User: A loop tyrosine stands out in this site on a Roadblock/LAMTOR2 domain-containing protein from the TACK group, and I have an 88-residue minibinder modelled against it.

The target is: MAIDYEFIYTFSEELLNLDSSLRWIGISNKYGVLINVEQREGLKPLMSEEESEEYAAAAVSRYRTRVKFQSKIGKLNYAVGRYENVTRITVPISNDYFLLLTIDKEKNYDDLINKMIIPFITKNRNKFHFENLND

The starting binder is: HRRLDLGADSPEAREARKRFLEKMRRRYKLFVKYHGDDGEDDLREMLLQLFDQFRDRYGDRAVTPEFLEEVDELIEELAERYREFLAQ

This is the structural model for those sequences.
């Protein structure tokens, strides 16, 4: 429970800057509670704060439901919602943390996720252990 | 997101504490709607993580003894409501 907020803020800023197609990123815990949000400067939000909170709760819930099939068909690497105006993506950071992305509708999301986002997460995954082991 | 260090009696701290209690009630509703099968221990963990975020954002002085008591009382109220939900 001792979250390293400084790391999360730095991680989020660096992640948003990986590619110009990233419009919004959110770091969520396993309950869909957003810990930090970064939005590309100059863009207007498509959803209210309350709508974003519910979207995060729903997205994490859907992801957690899907992982029960991993023993049969392999690890779930990310989930995608293709909307008419944007693409929304959920990427697990760990069992306890999730990355939520909004990207430009025309971006090749598979290349972005596999070649940039997942490697960045993998490099930083061990820093998301905010465990209170033995507390 | 930027951290603050609000004085306990400041208008900003009083507003932040009020909004936080309202946020706990909103998050309870979302928890039941989307994570309602997780269990009471998970509800409590979620609420405590919300409080941890409050402390990080606004500082330790914003967390008065009276506020702590209000938060603890609300956690117990929501936990009881959740147990009633699960019993249905």
């Amino acid at each position: 429970m001792a979250i390293d907020y400084e790391f999360i803020y730095t991680f989020s800023e660096e992640l948003l800057n990986l590619d110009s197609s990233l419009r919004w990123i959110g770091i969520s815990n396993k309950y869909g509670v957003l810990i930090n949000v970064e939005q590309r400067e100059g863009l207007k939000p498509l959803m209210s704060e309350e709508e974003s909170e519910e979207y995060a709760a729903a997205a994490v819930s859907r992801y957690r439901t899907r992982v029960k099939f991993q023993s049969k068909i392999g690890k779930l690497n990310y989930a995608v919602g293709r909307y008419e105006n944007v693409t929304r993506i959920t990427v697990p950071i760990s069992n306890d943390y999730f990355l939520l992305l909004t990207i430009d509708k025309e971006k090749n999301y598979d290349d972005l996720i596999n070649k940039m986002i997942i490697p960045f997460i993998t490099k930083n995954r061990n820093k998301f252990h905010f465990e209170n082991l033995n507390d | 997101h930027r951290r603050l260090d609000l004085g306990a009696d400041s208008p900003e701290a009083r507003e932040a504490r009020k909004r936080f209690l309202e946020k706990m009630r909103r998050r309870y509703k979302l928890f039941v709607k989307y994570h309602g099968d997780d269990g009471e221990d998970d509800l409590r963990e979620m609420l405590l993580q919300l409080f941890d975020q409050f402390r990080d954002r606004y500082g330790d002085r914003a967390v008065t003894p009276e506020f702590l008591e209000e938060v603890d009382e609300l956690i117990e109220e929501l936990a009881e409501r959740y147990r009633e939900f699960l019993a249905q």

What surrounds that tyrosine?

Model: The target's Y31 shares its loop with V33. Nearby, one target helix presents E50, E53, E54, A57, S61 and R64, and another presents Y5, E6 and Y9. All structures and outcomes here are model predictions, untested by experiment. Each candidate swaps binder residues in the best design so far and is compared with it.

User: What happens with R26A and L48Y? In the binder's first helix, R26 lies against target E50 and forms a salt bridge with E53; L48, in the second, has no lasting contact.

Model: Together they are predicted to be neutral, so the starting design stays. Neither new residue holds on to the target, which suggests that this salt bridge is dispensable.

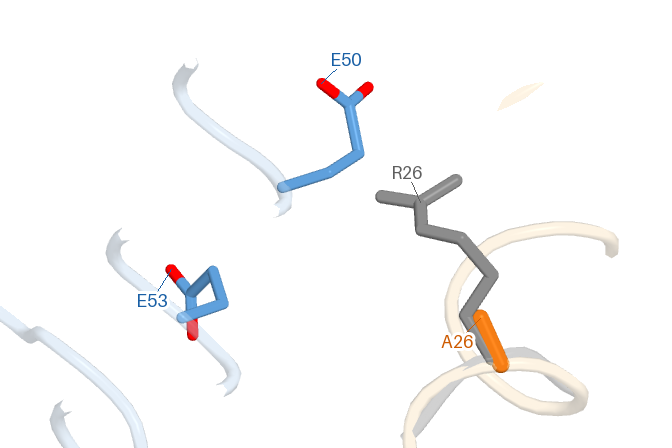
R26A beside target E50 and E53, with the old side chain gray, the new one orange and target residues blue. The close-ups each come from a single predicted structure, whose polar contacts are dashed; only those that persist from model to model count as bonds in the text.

User: And R27K? That first-helix arginine hydrogen-bonds to the target's Y31 backbone and rests on V33.

Model: Predicted affinity is about the same. Lysine keeps touching V33 and pairs with target E53, perhaps offsetting the lost backbone bond.

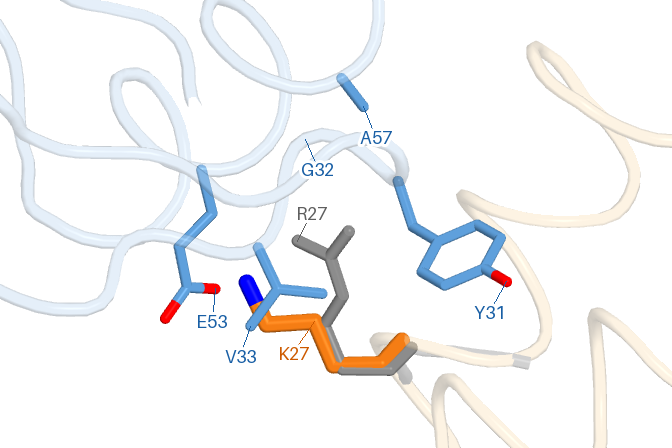
R27K with target Y31, V33 and E53.

User: What about Q53F with D56T, in the second helix? Q53 lies against target Y5, with a backbone hydrogen bond to it; D56 touches Y5 and hydrogen-bonds to Y9.

Model: This candidate is predicted to bind worse. Both new residues touch Y5, and F53 reaches target I35, but both hydrogen bonds vanish. Added hydrophobic contact apparently fails to replace them, though either swap could be responsible.

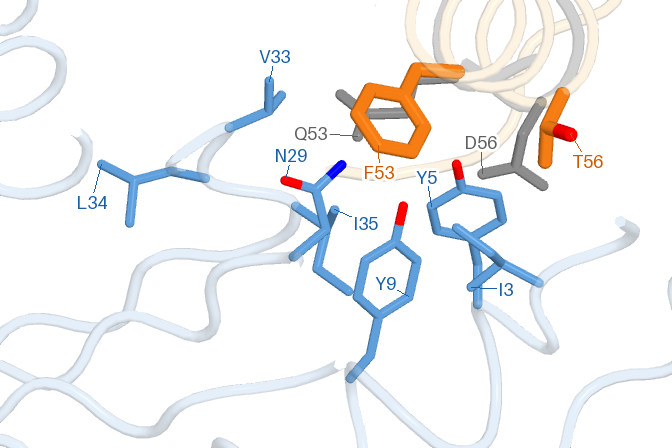
Q53F and D56T near target Y5, Y9 and I35.

User: How does H35F fare? This first-helix histidine sits against target Y31, V60 and S61, hydrogen-bonding to R64 and the backbones of Y31 and A57.

Model: Predicted affinity is higher, making this the best design so far. Phenylalanine gives up those bonds and nestles against target Y31, A57, V60, S61 and R64. The pocket probably suits a nonpolar ring, which costs less to strip of water. Binder R27 also gains hydrogen bonds to the target's G32 and E53 backbones.

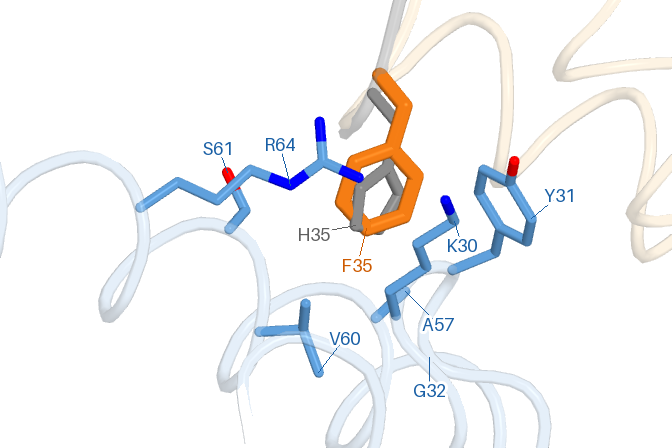
H35F among target Y31, A57, V60, S61 and R64.

User: With F35 carried forward, what does E73A do? That third-helix glutamate makes no lasting target contact.

Model: The swap is predicted to be neutral. Alanine is likewise away from the interface, so little effect is expected.

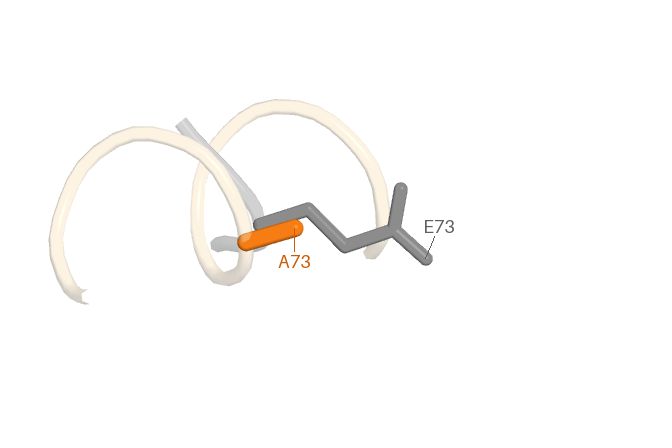
E73A, with no target residue near enough to draw.

User: What about F31V with D52F? Binder F31, in the first helix, leans on target Y31; D52, in the second, touches and hydrogen-bonds to Y5.

Model: The modelled interaction gets much weaker. Valine loses Y31, while F52 leaves Y5 for the target's tail, L133 to D135. Salt bridges from binder R3 to target E6 and binder D38 to target R64 also break, although binder D42 picks up R64. Loosening the hold on both tyrosines is a plausible cause, but the swaps cannot be separated.

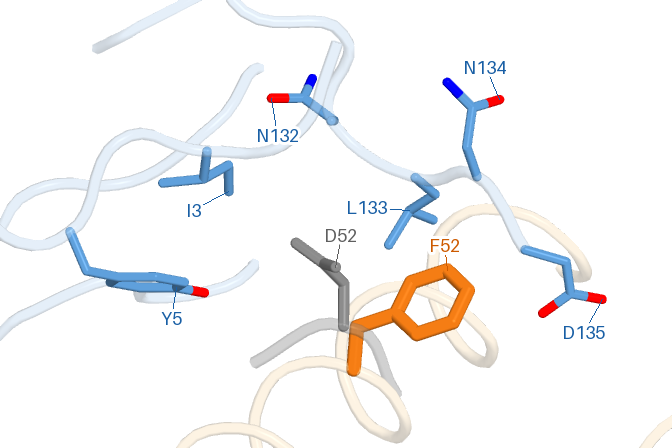
D52F with target Y5, L133, N134 and D135.

User: And F51H, at a second-helix position with no persistent target contact?

Model: Predicted affinity hardly moves. Histidine does not engage the target either, and hydrogen bonds gained by binder H1 to target Y9 and N36 bring no evident benefit.

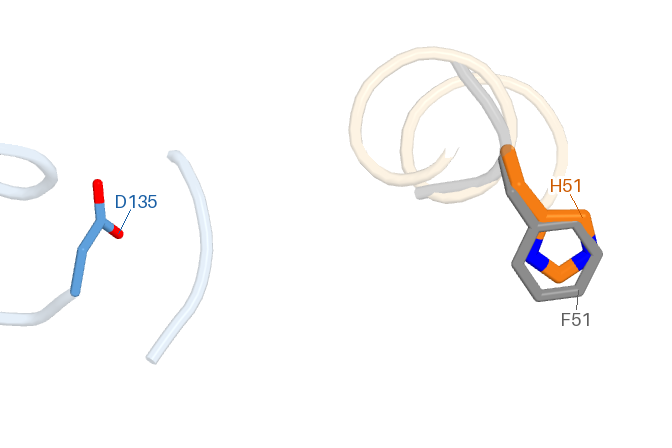
F51H near target D135.

User: Does L30I matter? The leucine, in the first helix, lies against target E53 and E54.

Model: It is predicted to bind about as well. Isoleucine covers the same glutamates, probably along their nonpolar stems, so branching seems unimportant.

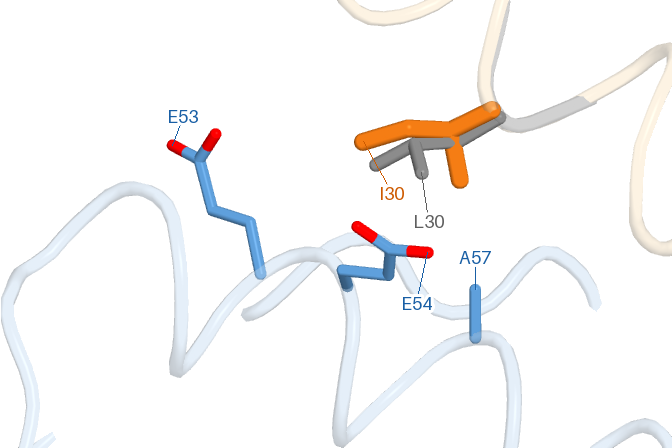
L30I beside target E53, E54 and A57.

User: What of R26H, replacing the arginine that touches target E50 and pairs with E53?

Model: The modelled interaction is essentially unchanged. Histidine keeps the E50 contact, while binder R27 takes over the salt bridge to E53, possibly compensating.

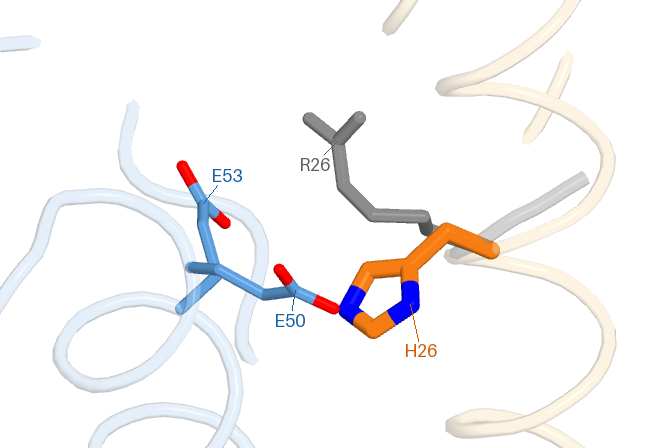
R26H beside target E50 and E53.

User: How about K23R with Y34R, both in the first helix? K23 only grazes target E53; Y34 hydrogen-bonds to E54 and lies across E54, A57, A58 and S61.

Model: The pair is predicted to be deleterious. R23 gains a salt bridge with E53, and R34 still touches A57, A58 and S61, but it loses E54. A flexible arginine may cover this flat patch less well than tyrosine, although neither swap is isolated.

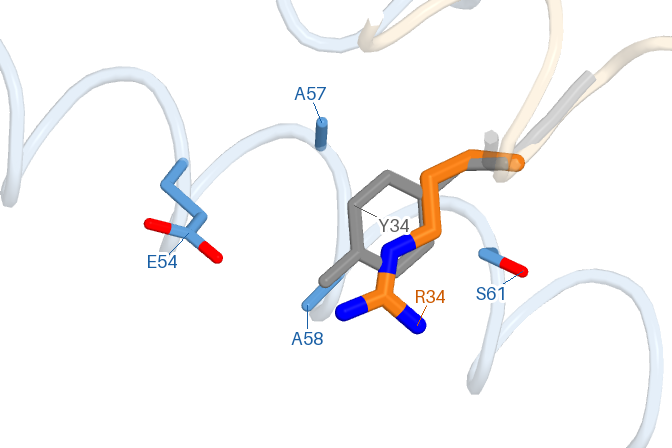
Y34R against target E54, A57, A58 and S61.

User: What does F51W do, putting a larger ring where phenylalanine has no lasting contact?

Model: Predicted affinity stays level. Tryptophan finds no stable partner either, and binder R3 loses its salt bridge to target E6 without apparent cost.

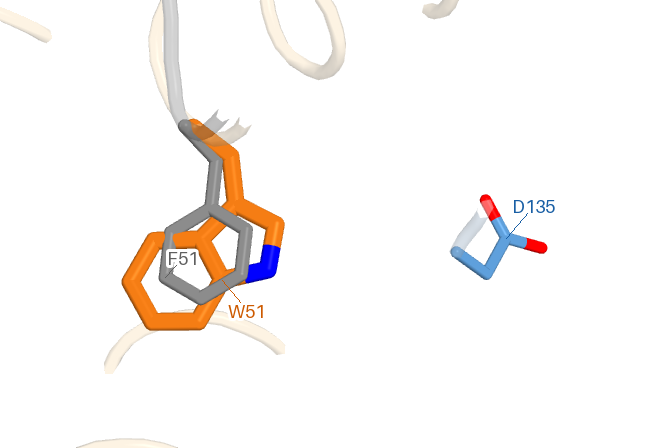
F51W near target D135.

User: And L30M, for the leucine against target E53 and E54?

Model: This too is predicted to be neutral. Methionine touches the same residues, suggesting that various medium-sized hydrophobic side chains serve here.

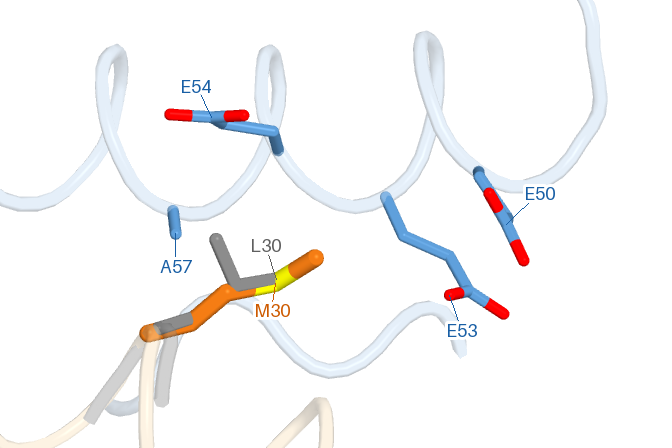
L30M beside target E53 and E54.

User: What follows from F35V with D56E? F35 fills the pocket between target Y31 and R64; D56 touches Y5 and hydrogen-bonds to Y9.

Model: Predicted affinity is lower. Valine only brushes Y31 and R64, and E56 keeps Y5 but loses the Y9 bond. Binder D52 and Q53 also loosen their hold on Y5. An underfilled pocket is a likely contributor, but D56E may share the blame.

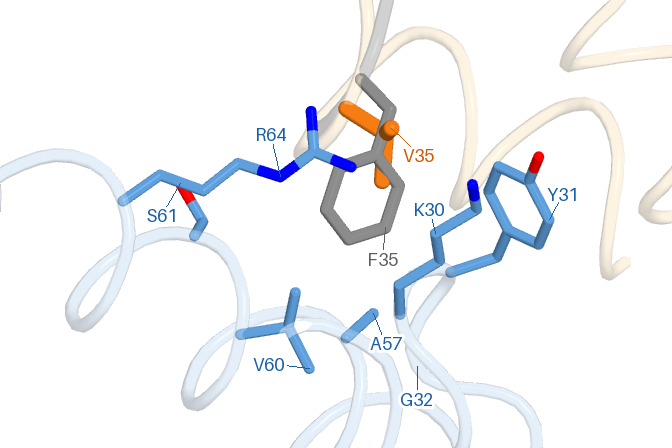
F35V among target Y31, A57, V60, S61 and R64.

User: What about R27Q with E45D? R27 rests on target V33 and hydrogen-bonds to the Y31, G32 and E53 backbones; E45, in the second helix, touches and hydrogen-bonds to Y31.

Model: This candidate is predicted to bind better and becomes the best design so far. D45 preserves both interactions with Y31 using a shorter side chain, while Q27 merely skims V33 and E53. The contacts do not explain the gain, and neither swap can be credited alone.

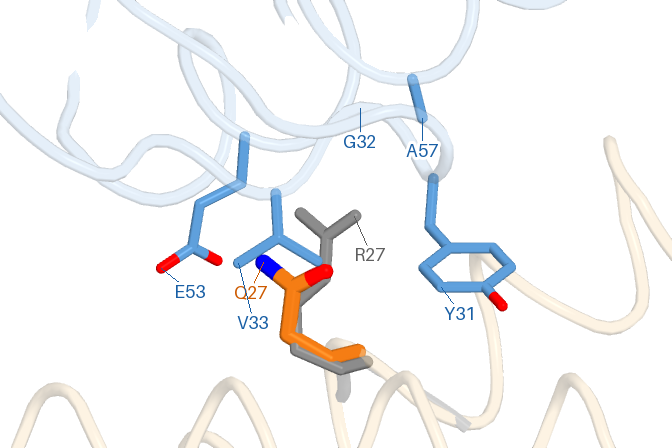
R27Q near target Y31, V33 and E53.

User: Keeping F35, Q27 and D45, what does R2E do? This arginine, in the binder's opening loop, has no lasting contact.

Model: The charge reversal is predicted to be neutral, presumably because glutamate does not engage the target either.

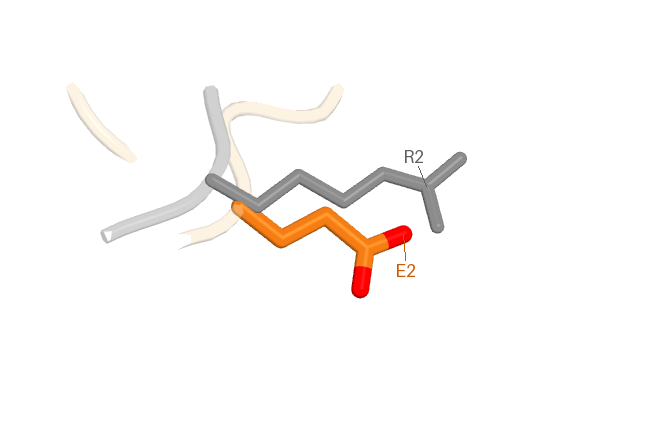
R2E, with no target residue near enough to draw.

User: And L50M with F85Y? L50, in the second helix, sits on target V33; F85, in the third, makes no stable contact.

Model: The modelled interaction holds about steady. Methionine still covers V33, a conservative hydrophobic exchange, and Y85 stays off the interface.

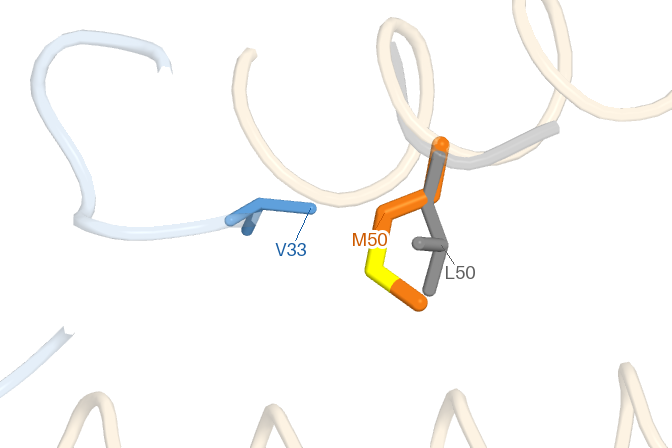
L50M beside target V33.

User: What if L50M comes with R3P? L50 sits on target V33, while R3, in the opening loop, pairs with E6 and touches Y9.

Model: Predicted affinity is little changed. M50 keeps V33, and proline keeps Y9 without the salt bridge, so that charge pair appears to contribute little.

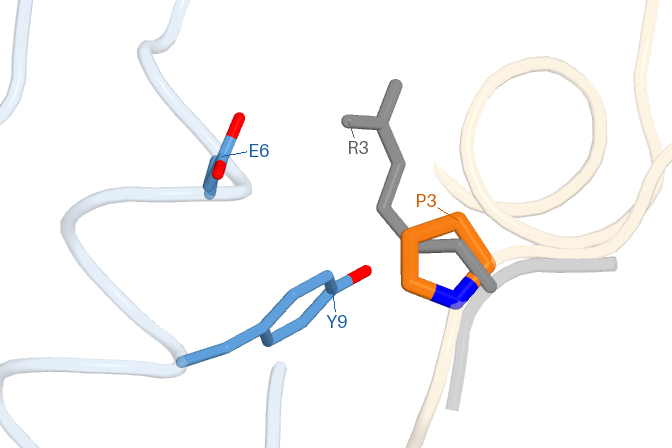
R3P near target E6 and Y9.

User: How do M46R and Q53N fare, both in the second helix? M46 lies against target Y31 and V33; Q53 touches Y5 and has a backbone hydrogen bond to it.

Model: They are predicted to be strongly deleterious. N53 keeps its contacts and adds hydrogen bonds to Y5 and the target's L34 backbone. R46 still touches Y31 and V33 and bonds to the Y31 backbone, but brings its positive charge close to target R64. Binder F31 also loses Y31, and binder Q49 loses its bond to N29. Charge repulsion and disturbed packing are plausible causes, though Q53N cannot be excluded.

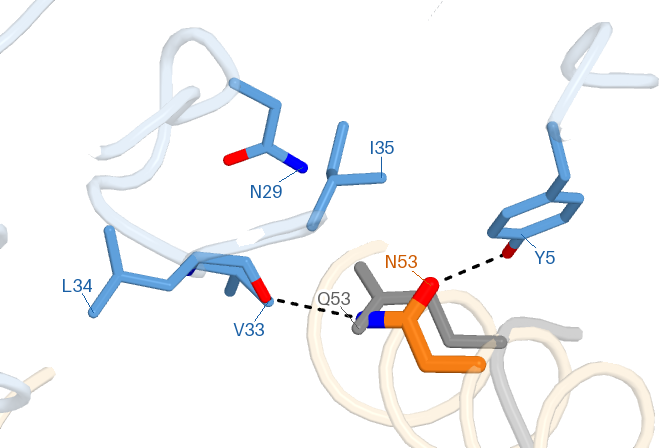
Q53N near target Y5, N29 and L34.

User: Which design comes out best overall?

Model: The one carrying H35F, R27Q and E45D, which is predicted to bind better than the start.

Its sequence is: HRRLDLGADSPEAREARKRFLEKMRRQYKLFVKYFGDDGEDDLRDMLLQLFDQFRDRYGDRAVTPEFLEEVDELIEELAERYREFLAQ

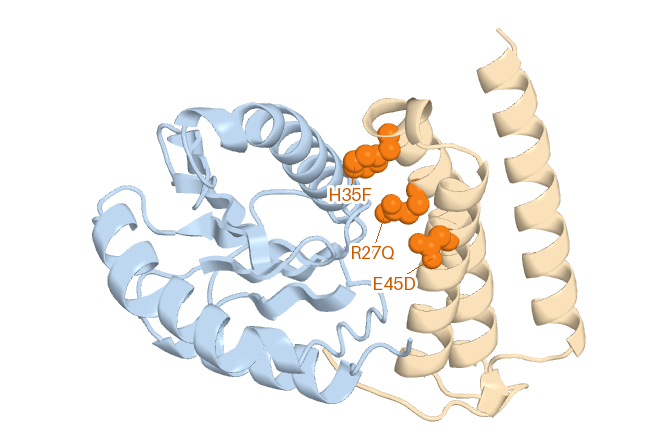
The final complex, with the target pale blue, the binder pale orange and the changed side chains as orange spheres.

User: So what does this target want from a binder?

Model: The predictions favor enclosing target Y31 with hydrophobic binder residues F31, F35 and M46, while D42 and D45 hydrogen-bond to it. The clearest evidence is for a nonpolar aromatic ring at binder position 35. Q27 and D45 are favored as a pair.

Paired swaps also suggest keeping binder Y34 across the target's E54 to S61 patch, and polar D52, Q53 and D56 by target Y5 and Y9. Binder positions 30 and 50 accept similar hydrophobic side chains, while the salt bridges from R3 and R26 seem optional.

With the caution that these changes come in pairs, the predictions argue against shrinking binder positions 31 or 35, placing phenylalanine at 52 or 53, or bringing a positive charge near target R64 from position 46.